Researcher: The target is the DNA mimic protein DMP19 C-terminal domain-containing protein from Cytophagales.

Target sequence: MRFKAYTLTFVTILSIASTSCGQELKAIKNQQQHQMTIDQILKMDNAQLAVIELDTRVNELSEYGEDLSKLTEPQKVLLFVANVEKEVNNGGFNQFFWNSSGDYAHESLAALEVIGAKKTAVIVRRAIAQWPQQTVPKNKIEREELLEQIQGEAEAVWGKCEEEFFAYEEDISQLLIEYVKKHKQEFN

Starting minibinder: MEKIRKRLNKQLYFIYYYIIQMKRFLEKRRDEGGDDERDRRIERERRQDLEIAEKRFEEVKEKVKEAR

In silico complex, binder last:
Amino acid sequence: MRFKAYTLTFVTILSIASTSCGQELKAIKNQQQHQMTIDQILKMDNAQLAVIELDTRVNELSEYGEDLSKLTEPQKVLLFVANVEKEVNNGGFNQFFWNSSGDYAHESLAALEVIGAKKTAVIVRRAIAQWPQQTVPKNKIEREELLEQIQGEAEAVWGKCEEEFFAYEEDISQLLIEYVKKHKQEFN
Amino acid sequence: MEKIRKRLNKQLYFIYYYIIQMKRFLEKRRDEGGDDERDRRIERERRQDLEIAEKRFEEVKEKVKEAR
Repeated sequence: MRFKAYTLTFVTILSIASTSCGQELKAIKNQQQHQMTIDQILKMDNAQLAVIELDTRVNELSEYGEDLSKLTEPQKVLLFVANVEKEVNNGGFNQFFWNSSGDYAHESLAALEVIGAKKTAVIVRRAIAQWPQQTVPKNKIEREELLEQIQGEAEAVWGKCEEEFFAYEEDISQLLIEYVKKHKQEFN
Repeated sequence: MEKIRKRLNKQLYFIYYYIIQMKRFLEKRRDEGGDDERDRRIERERRQDLEIAEKRFEEVKEKVKEAR
């Protein structure tokens, strides 16, 4: 307890207390190799970091969503859900629809329902409902042109959708990890 | 207050992850990517996304400080 125990405790407390956020940011920055087994990933204390590790792998396998042909159906579910989170947190629903994530807007809604993210699915459904005929075009040029026409009127609804999304009333990462556990062999 | 900070941290972590992912994507395409029009369009879009994400990261980081 004197110096040795005090020093170890002090260092441990400083590491945990100084920046819990900083530790998680460092872990995200330092992910480099897919050396962790699926079992090790699923044992991580932080579900969000576990999702990030898995999402890194499926993005590398799919050219960041440009080619889904190598993904299993459960891997696509993870990709679509993580894309909703990434794009909405970075640039809202406007960015989500504009970027290649918009190719799969309807599949992303379905993926949220598959993992049981019912409140989040309601938010995304309302965002999609702003599109004519509630249909998000899969062709990117067609989608961009239509988005430019509708985004002014949709802004207020999408802003409210974003406020609700950022409240995080559902633990999307936890729901996604529970789904992955059920399909563990698809993520080896 | 703690609840608000946890929500903001979730946003912050996905934004930071997005920044790291886009930097890695752009580095890999510069070293290995082609030079056709599709590749140039993808690179341009991802550079714009990176700029937006870096600005967004600072905005959310300020909100985390204010929530303390």

Modeller: All structures and effects here are computed, and none is measured by experiment.

Researcher: What happens on changing the binder's aspartate 35 to asparagine?

Modeller: Predicted binding is essentially unchanged, so the starting sequence remains the working design. This loop position has no lasting contact with the target, charged or neutral. Elsewhere, binder Arg24 loses its salt bridge to target Glu60, at no evident cost.

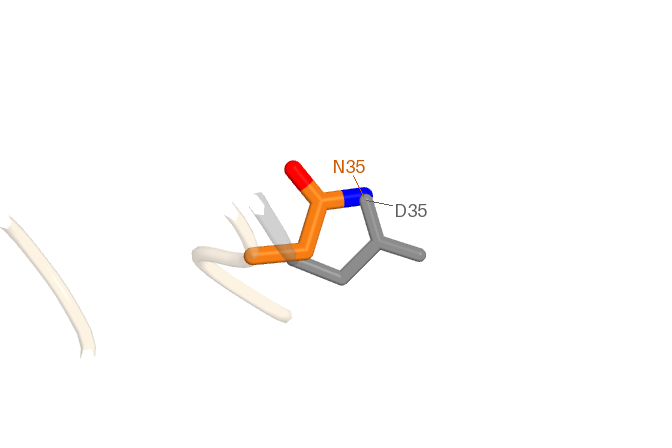
Aspartate 35 to asparagine, with the old side chain gray and the new orange; target residues, blue in close-ups, are too distant to appear here. In every panel, a dashed line is a polar contact in that particular model; the text counts only contacts that most of the models share.

Researcher: And phenylalanine 14 to valine, in the binder's first helix?

Modeller: Computed binding goes up, and the replacement is kept. Phe14 lies against target Gln48 and Glu85, whereas Val14 sits among Glu85, Lys86 and Asn89. Binder Gln11 now hydrogen-bonds to that asparagine. The smaller side chain may let the helix settle more comfortably here.

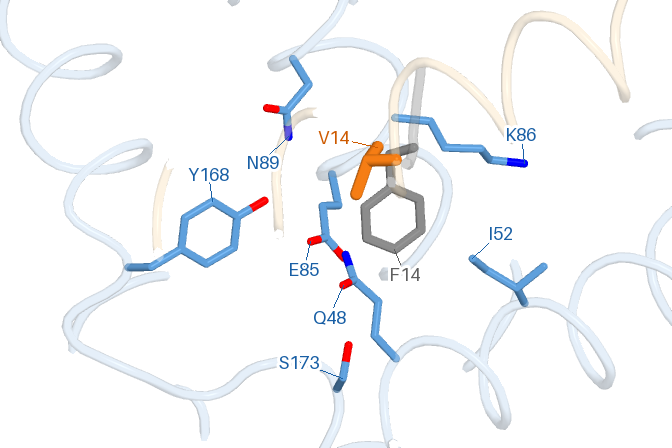
Phenylalanine 14 to valine, near target Gln48, Glu85, Lys86 and Asn89.

Researcher: What about tyrosine 18 to phenylalanine with arginine 24 to leucine, along that helix?

Modeller: The pair is expected to reduce affinity and is dropped. Phe18 still touches target Lys86 and Asn90 but lacks the hydroxyl that hydrogen-bonds to Glu87 and Gln95. Position 24 moves from target Phe10 to Tyr6 and sheds a positive charge near Lys29. The missing hydrogen bonds are a plausible cause, though neither replacement is isolated.

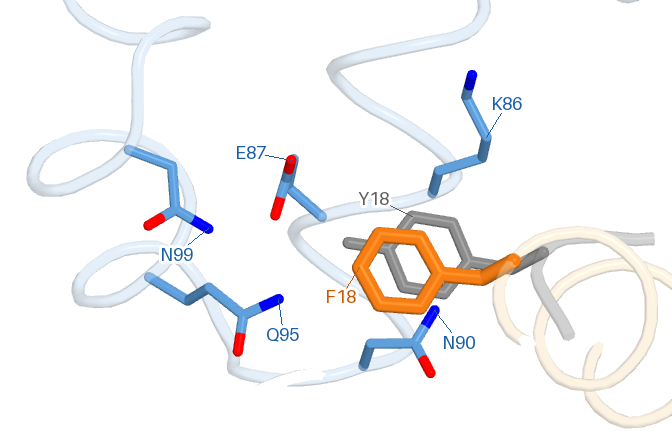
Tyrosine 18 to phenylalanine, near target Lys86, Glu87, Asn90 and Gln95.

Researcher: In the same helix, glutamine 11 to phenylalanine with isoleucine 20 to alanine?

Modeller: Computed binding goes down sharply, so neither stays. Gln11 hydrogen-bonds to target Asn89 and touches Phe166; Phe11 instead meets target Phe10 and Leu14. Ala20 loses the isoleucine's contact with target Phe10, and the binder moves. Losing a polar anchor may contribute.

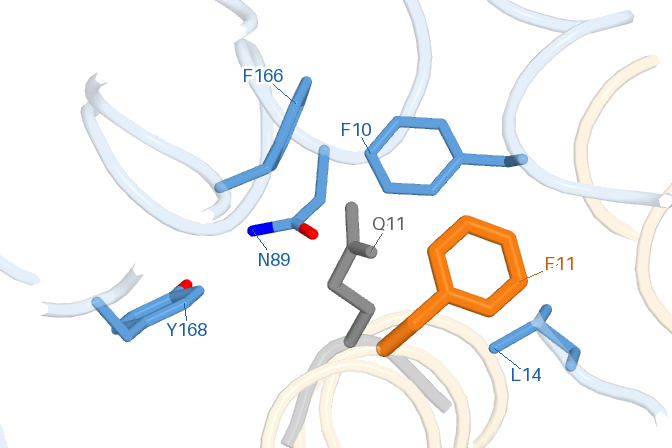
Glutamine 11 to phenylalanine, near target Phe10, Leu14, Asn89 and Phe166.

Researcher: How about tyrosine 13 to lysine and isoleucine 52 to serine, one in each helix?

Modeller: This is expected to be a weaker binder and is set aside. Lys13 forms a salt bridge with target Glu24 but gives up the ring's contacts with Cys21, Gln48 and Leu49. Ser52 trades contact with target Asn90 for a hydrogen bond to Gln95. The binder repositions, and the new polar pairings apparently do not repay the lost packing.

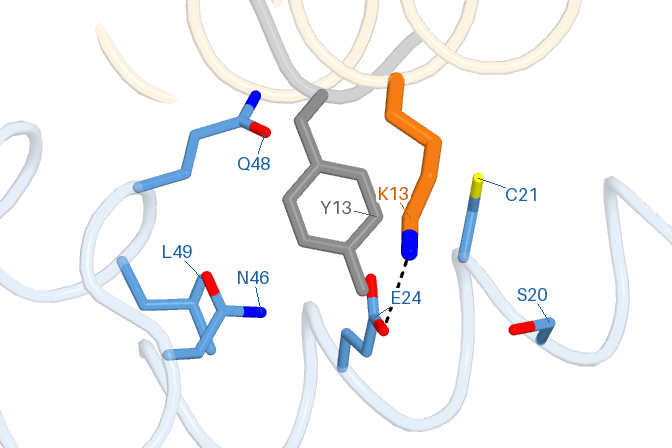
Tyrosine 13 to lysine, near target Cys21, Glu24, Gln48 and Leu49.

Researcher: Again across both helices, lysine 10 to arginine with glutamate 45 to histidine?

Modeller: Predicted binding is reduced, and the working design stands. Arg10 preserves the lysine's contacts with target Gln48, Tyr168 and Asp171. His45 rests against target Trp98, leaving behind both a salt bridge to Lys140 and a like-charge approach to Glu144. That makes position 45 the likelier culprit.

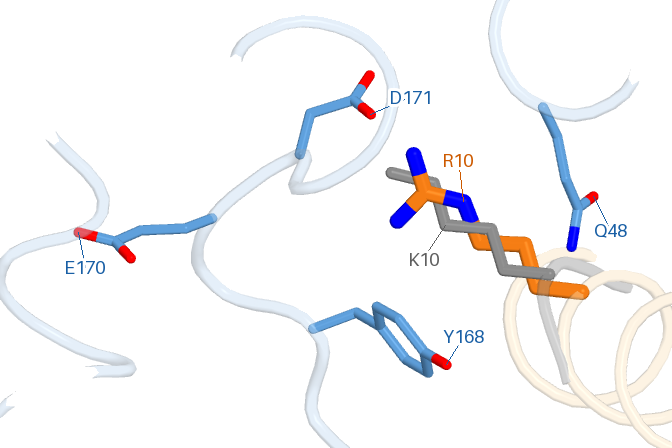
Lysine 10 to arginine, near target Gln48, Tyr168 and Asp171.

Researcher: What of tyrosine 13 to leucine, with valine 64 to tyrosine late in the second helix?

Modeller: Predicted binding is improved, and both join Val14 in the working design. As the binder resettles, Leu13 gives up target Cys21 and Glu24, keeps Gln48 and Leu49, and gains Phe10 and Ile52. That largely hydrophobic patch plausibly suits leucine. Binder Tyr64 only grazes target Thr19, but its contribution cannot be separated.

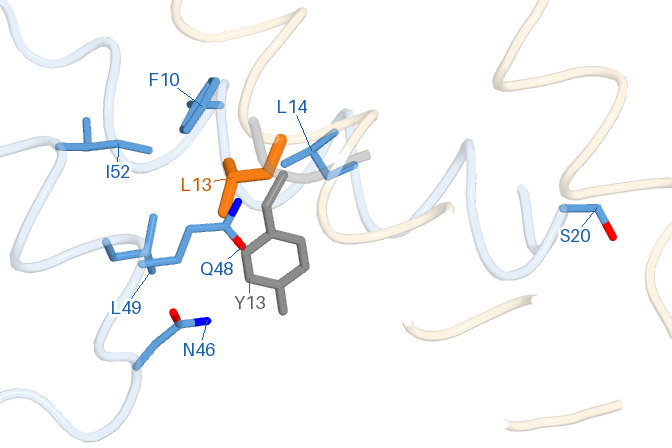
Tyrosine 13 to leucine, near target Phe10, Gln48, Leu49 and Ile52.

Researcher: And lysine 10 to arginine alone?

Modeller: Computed binding holds about level, so Lys10 stays. Arginine adds salt bridges to target Glu85 and Asp171 and a hydrogen bond to Ser173, perhaps offset by the cost of shedding water. This further implicates His45 in the earlier step, although the background differs.

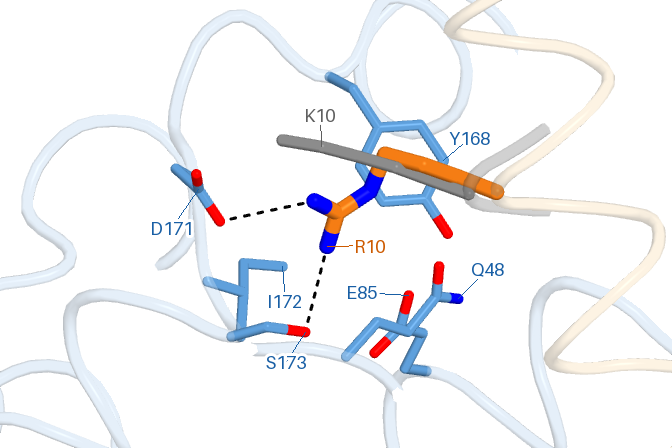
Lysine 10 to arginine, near target Glu85, Asp171 and Ser173.

Researcher: Does phenylalanine 25 to asparagine, late in the first helix, matter?

Modeller: Expected affinity hardly moves, and Phe25 is retained. Either side chain touches target Tyr64, suggesting that an aromatic ring is optional. Binder Arg46 also loses its salt bridge to target Glu87.

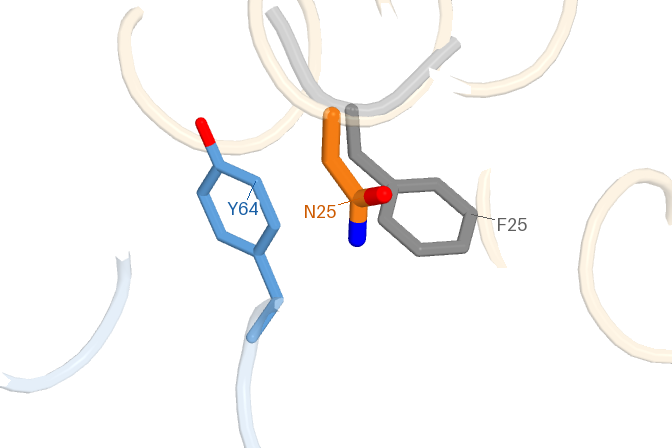
Phenylalanine 25 to asparagine, beside target Tyr64.

Researcher: Early in that helix, arginine 7 to tyrosine?

Modeller: Predicted binding is about the same, so Arg7 remains. Tyrosine keeps the contact with target Ala167 and adds Tyr168, but extra contact at this end of the interface seems to count for little.

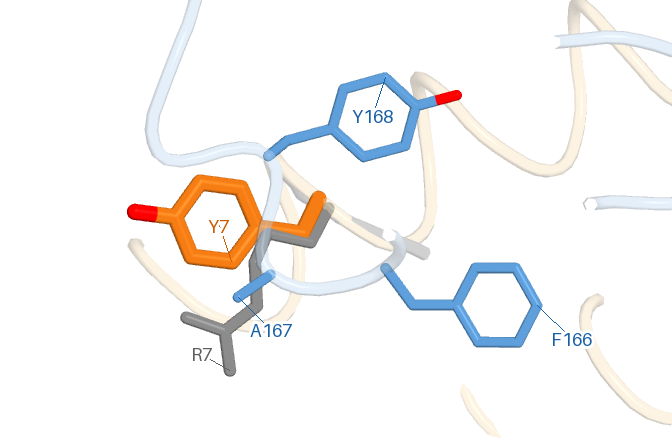
Arginine 7 to tyrosine, near target Phe166, Ala167 and Tyr168.

Researcher: What does arginine 24 to histidine do?

Modeller: It leaves computed binding roughly unchanged and is not adopted. A salt bridge with target Glu60 gives way to contact with target Tyr64. As in the first step, that bridge appears dispensable.

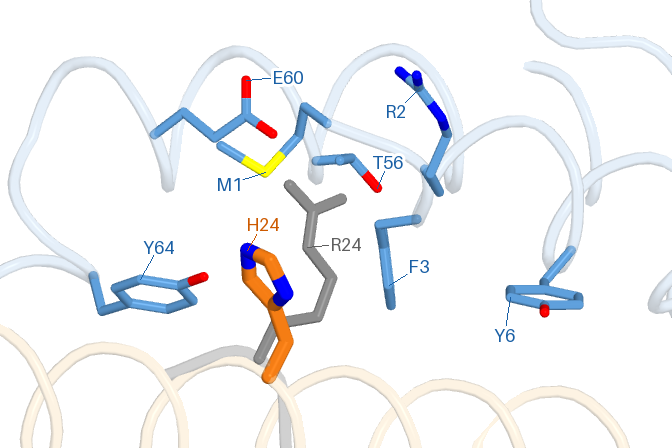
Arginine 24 to histidine, near target Glu60 and Tyr64.

Researcher: And valine 14 to asparagine, with aspartate 49 to histidine in the second helix?

Modeller: Together they are predicted to destabilize the complex, and both are discarded. Asn14 keeps valine's neighbours and adds a hydrogen bond to target Asn89. His49 touches target Gln95 but loses the aspartate's hydrogen bonds with Asn90 and Asn99, while binder Arg38 and Arg46 lose salt bridges. Either a loosened second helix or burial of the polar Asn14 could be responsible.

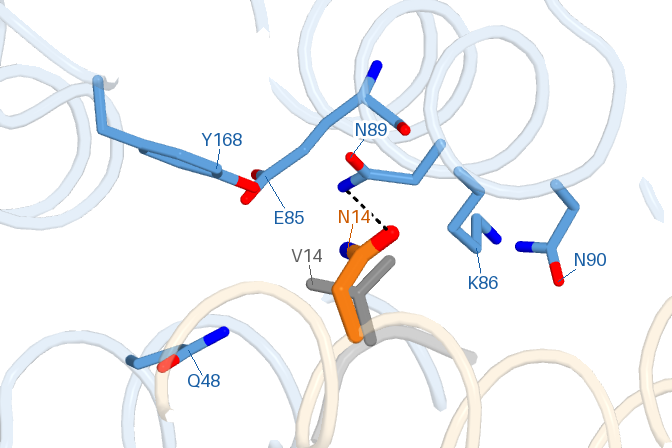
Valine 14 to asparagine, near target Glu85, Lys86 and Asn89.

Researcher: How about leucine 12 to phenylalanine and arginine 56 to tryptophan, one per helix?

Modeller: This is expected to be a much weaker binder, and it is not kept. Leu12 has no persistent partner, while Phe12 reaches target Cys21. Trp56 loses the arginine's hydrogen bond to the backbone of target Asn89 and merely brushes Phe10. The binder shifts, possibly to accommodate the rings, but either replacement could be at fault.

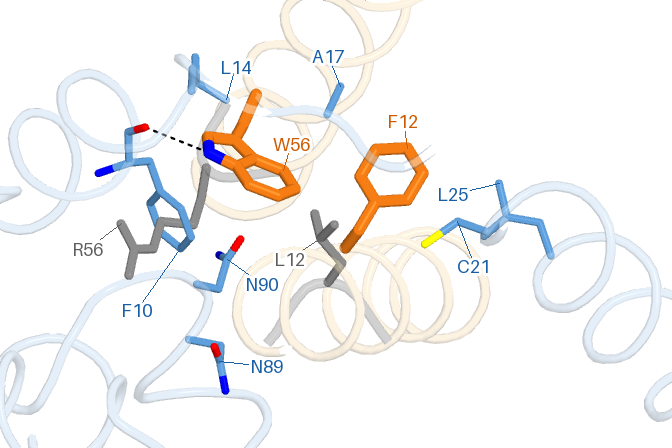
Arginine 56 to tryptophan and leucine 12 to phenylalanine, near target Phe10, Cys21 and Asn89.

Researcher: What follows from isoleucine 20 to valine with the binder's tyrosine 64 to phenylalanine?

Modeller: Predicted affinity stays about where it is, as does the working design. Val20 skims target Ile28, where Ile20 has no regular contact. Phe64 lies more fully against target Ile16, Thr19 and Cys21. The contacts do not explain why this brings no gain.

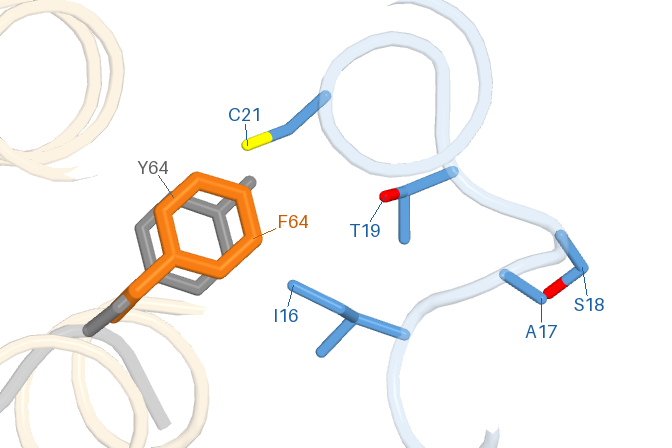
Tyrosine 64 to phenylalanine, near target Ile16, Thr19 and Cys21.

Researcher: And phenylalanine 57 to tyrosine, in the second helix?

Modeller: There is no real change in computed binding, so Phe57 stays. Its glancing contact with target Ile13 disappears with tyrosine and is probably worth little.

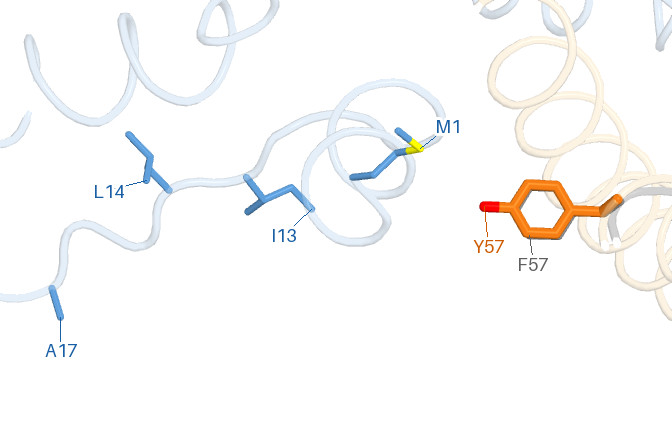
Phenylalanine 57 to tyrosine, near target Ile13 and Leu14.

Researcher: Back in the first helix, leucine 13 to glutamate with phenylalanine 25 to isoleucine?

Modeller: Predicted binding is greatly reduced, and the pair is dropped. Glu13 hydrogen-bonds to target Asn46 but loses Phe10, Leu49 and Ile52. The binder is displaced, and its Gln11 no longer hydrogen-bonds to target Asn89. Ile25 still touches target Tyr64, and that position tolerates asparagine, so a charge facing the hydrophobic patch is the likelier cause.

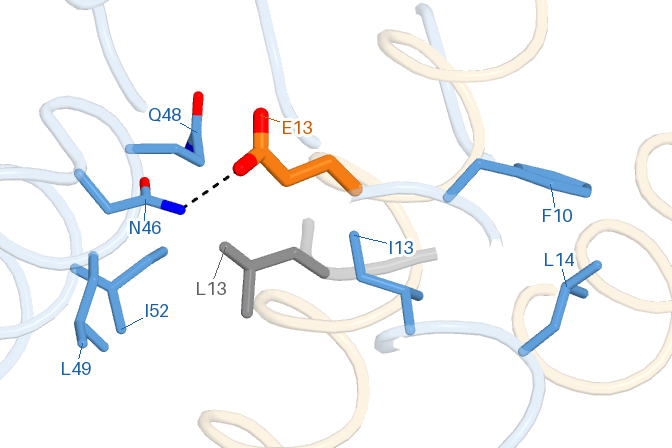
Leucine 13 to glutamate, near target Phe10, Asn46, Leu49 and Ile52.

Researcher: What about the binder's isoleucine 52 to valine?

Modeller: Expected affinity is much the same, and isoleucine is retained. Both branched side chains rest on target Asn90, so the extra carbon seems unnecessary.

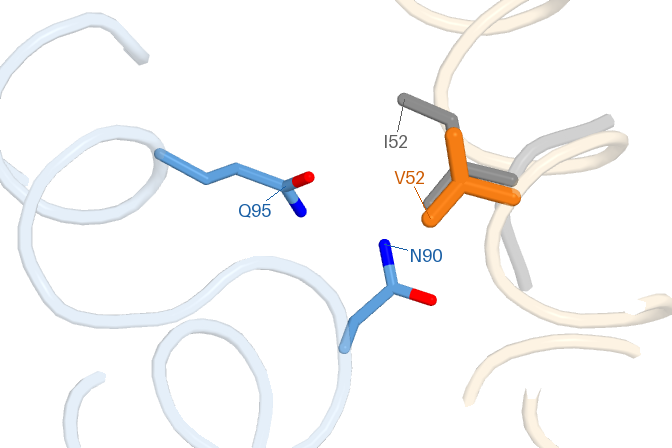
Isoleucine 52 to valine, near target Asn90 and Gln95.

Researcher: Which design is best overall?

Modeller: The one carrying phenylalanine 14 to valine, tyrosine 13 to leucine and valine 64 to tyrosine. Its predicted binding is greatly improved over the start, and its interface is modelled with confidence.

Final sequence: MEKIRKRLNKQLLVIYYYIIQMKRFLEKRRDEGGDDERDRRIERERRQDLEIAEKRFEEVKEKYKEAR

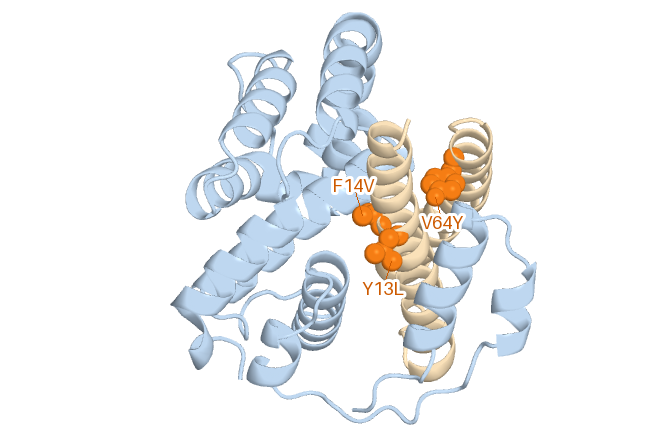
The final complex, with the target pale blue, the binder pale orange and side chains that differ from the start as orange spheres.

Researcher: So what does this target want from a binder?

Modeller: The predictions favor compact aliphatic side chains at the centre of the first helix: Leu13 against target Phe10, Leu49 and Ile52, and Val14 against target Glu85, Lys86 and Asn89. Hydrogen bonds surround them, from binder Gln11 to target Asn89, from binder Tyr18 to target Glu87 and Gln95, and from binder Tyr17, which is never varied, to target Asp55 and Thr56.

On the second helix, they favor keeping the polar Glu45, Asp49 and Arg56, which meet target Lys140, Asn99 and the Asn89 backbone respectively. Binder positions 7, 10, 24, 25, 35, 52 and 57 tolerate their single replacements without gain.

The predictions argue against a charge at 13, bulky rings at 11, 14 or 56, and removing the hydroxyl at 18. Apart from the ring at 14, those warnings and the second-helix preferences rest on paired replacements, so they are less certain.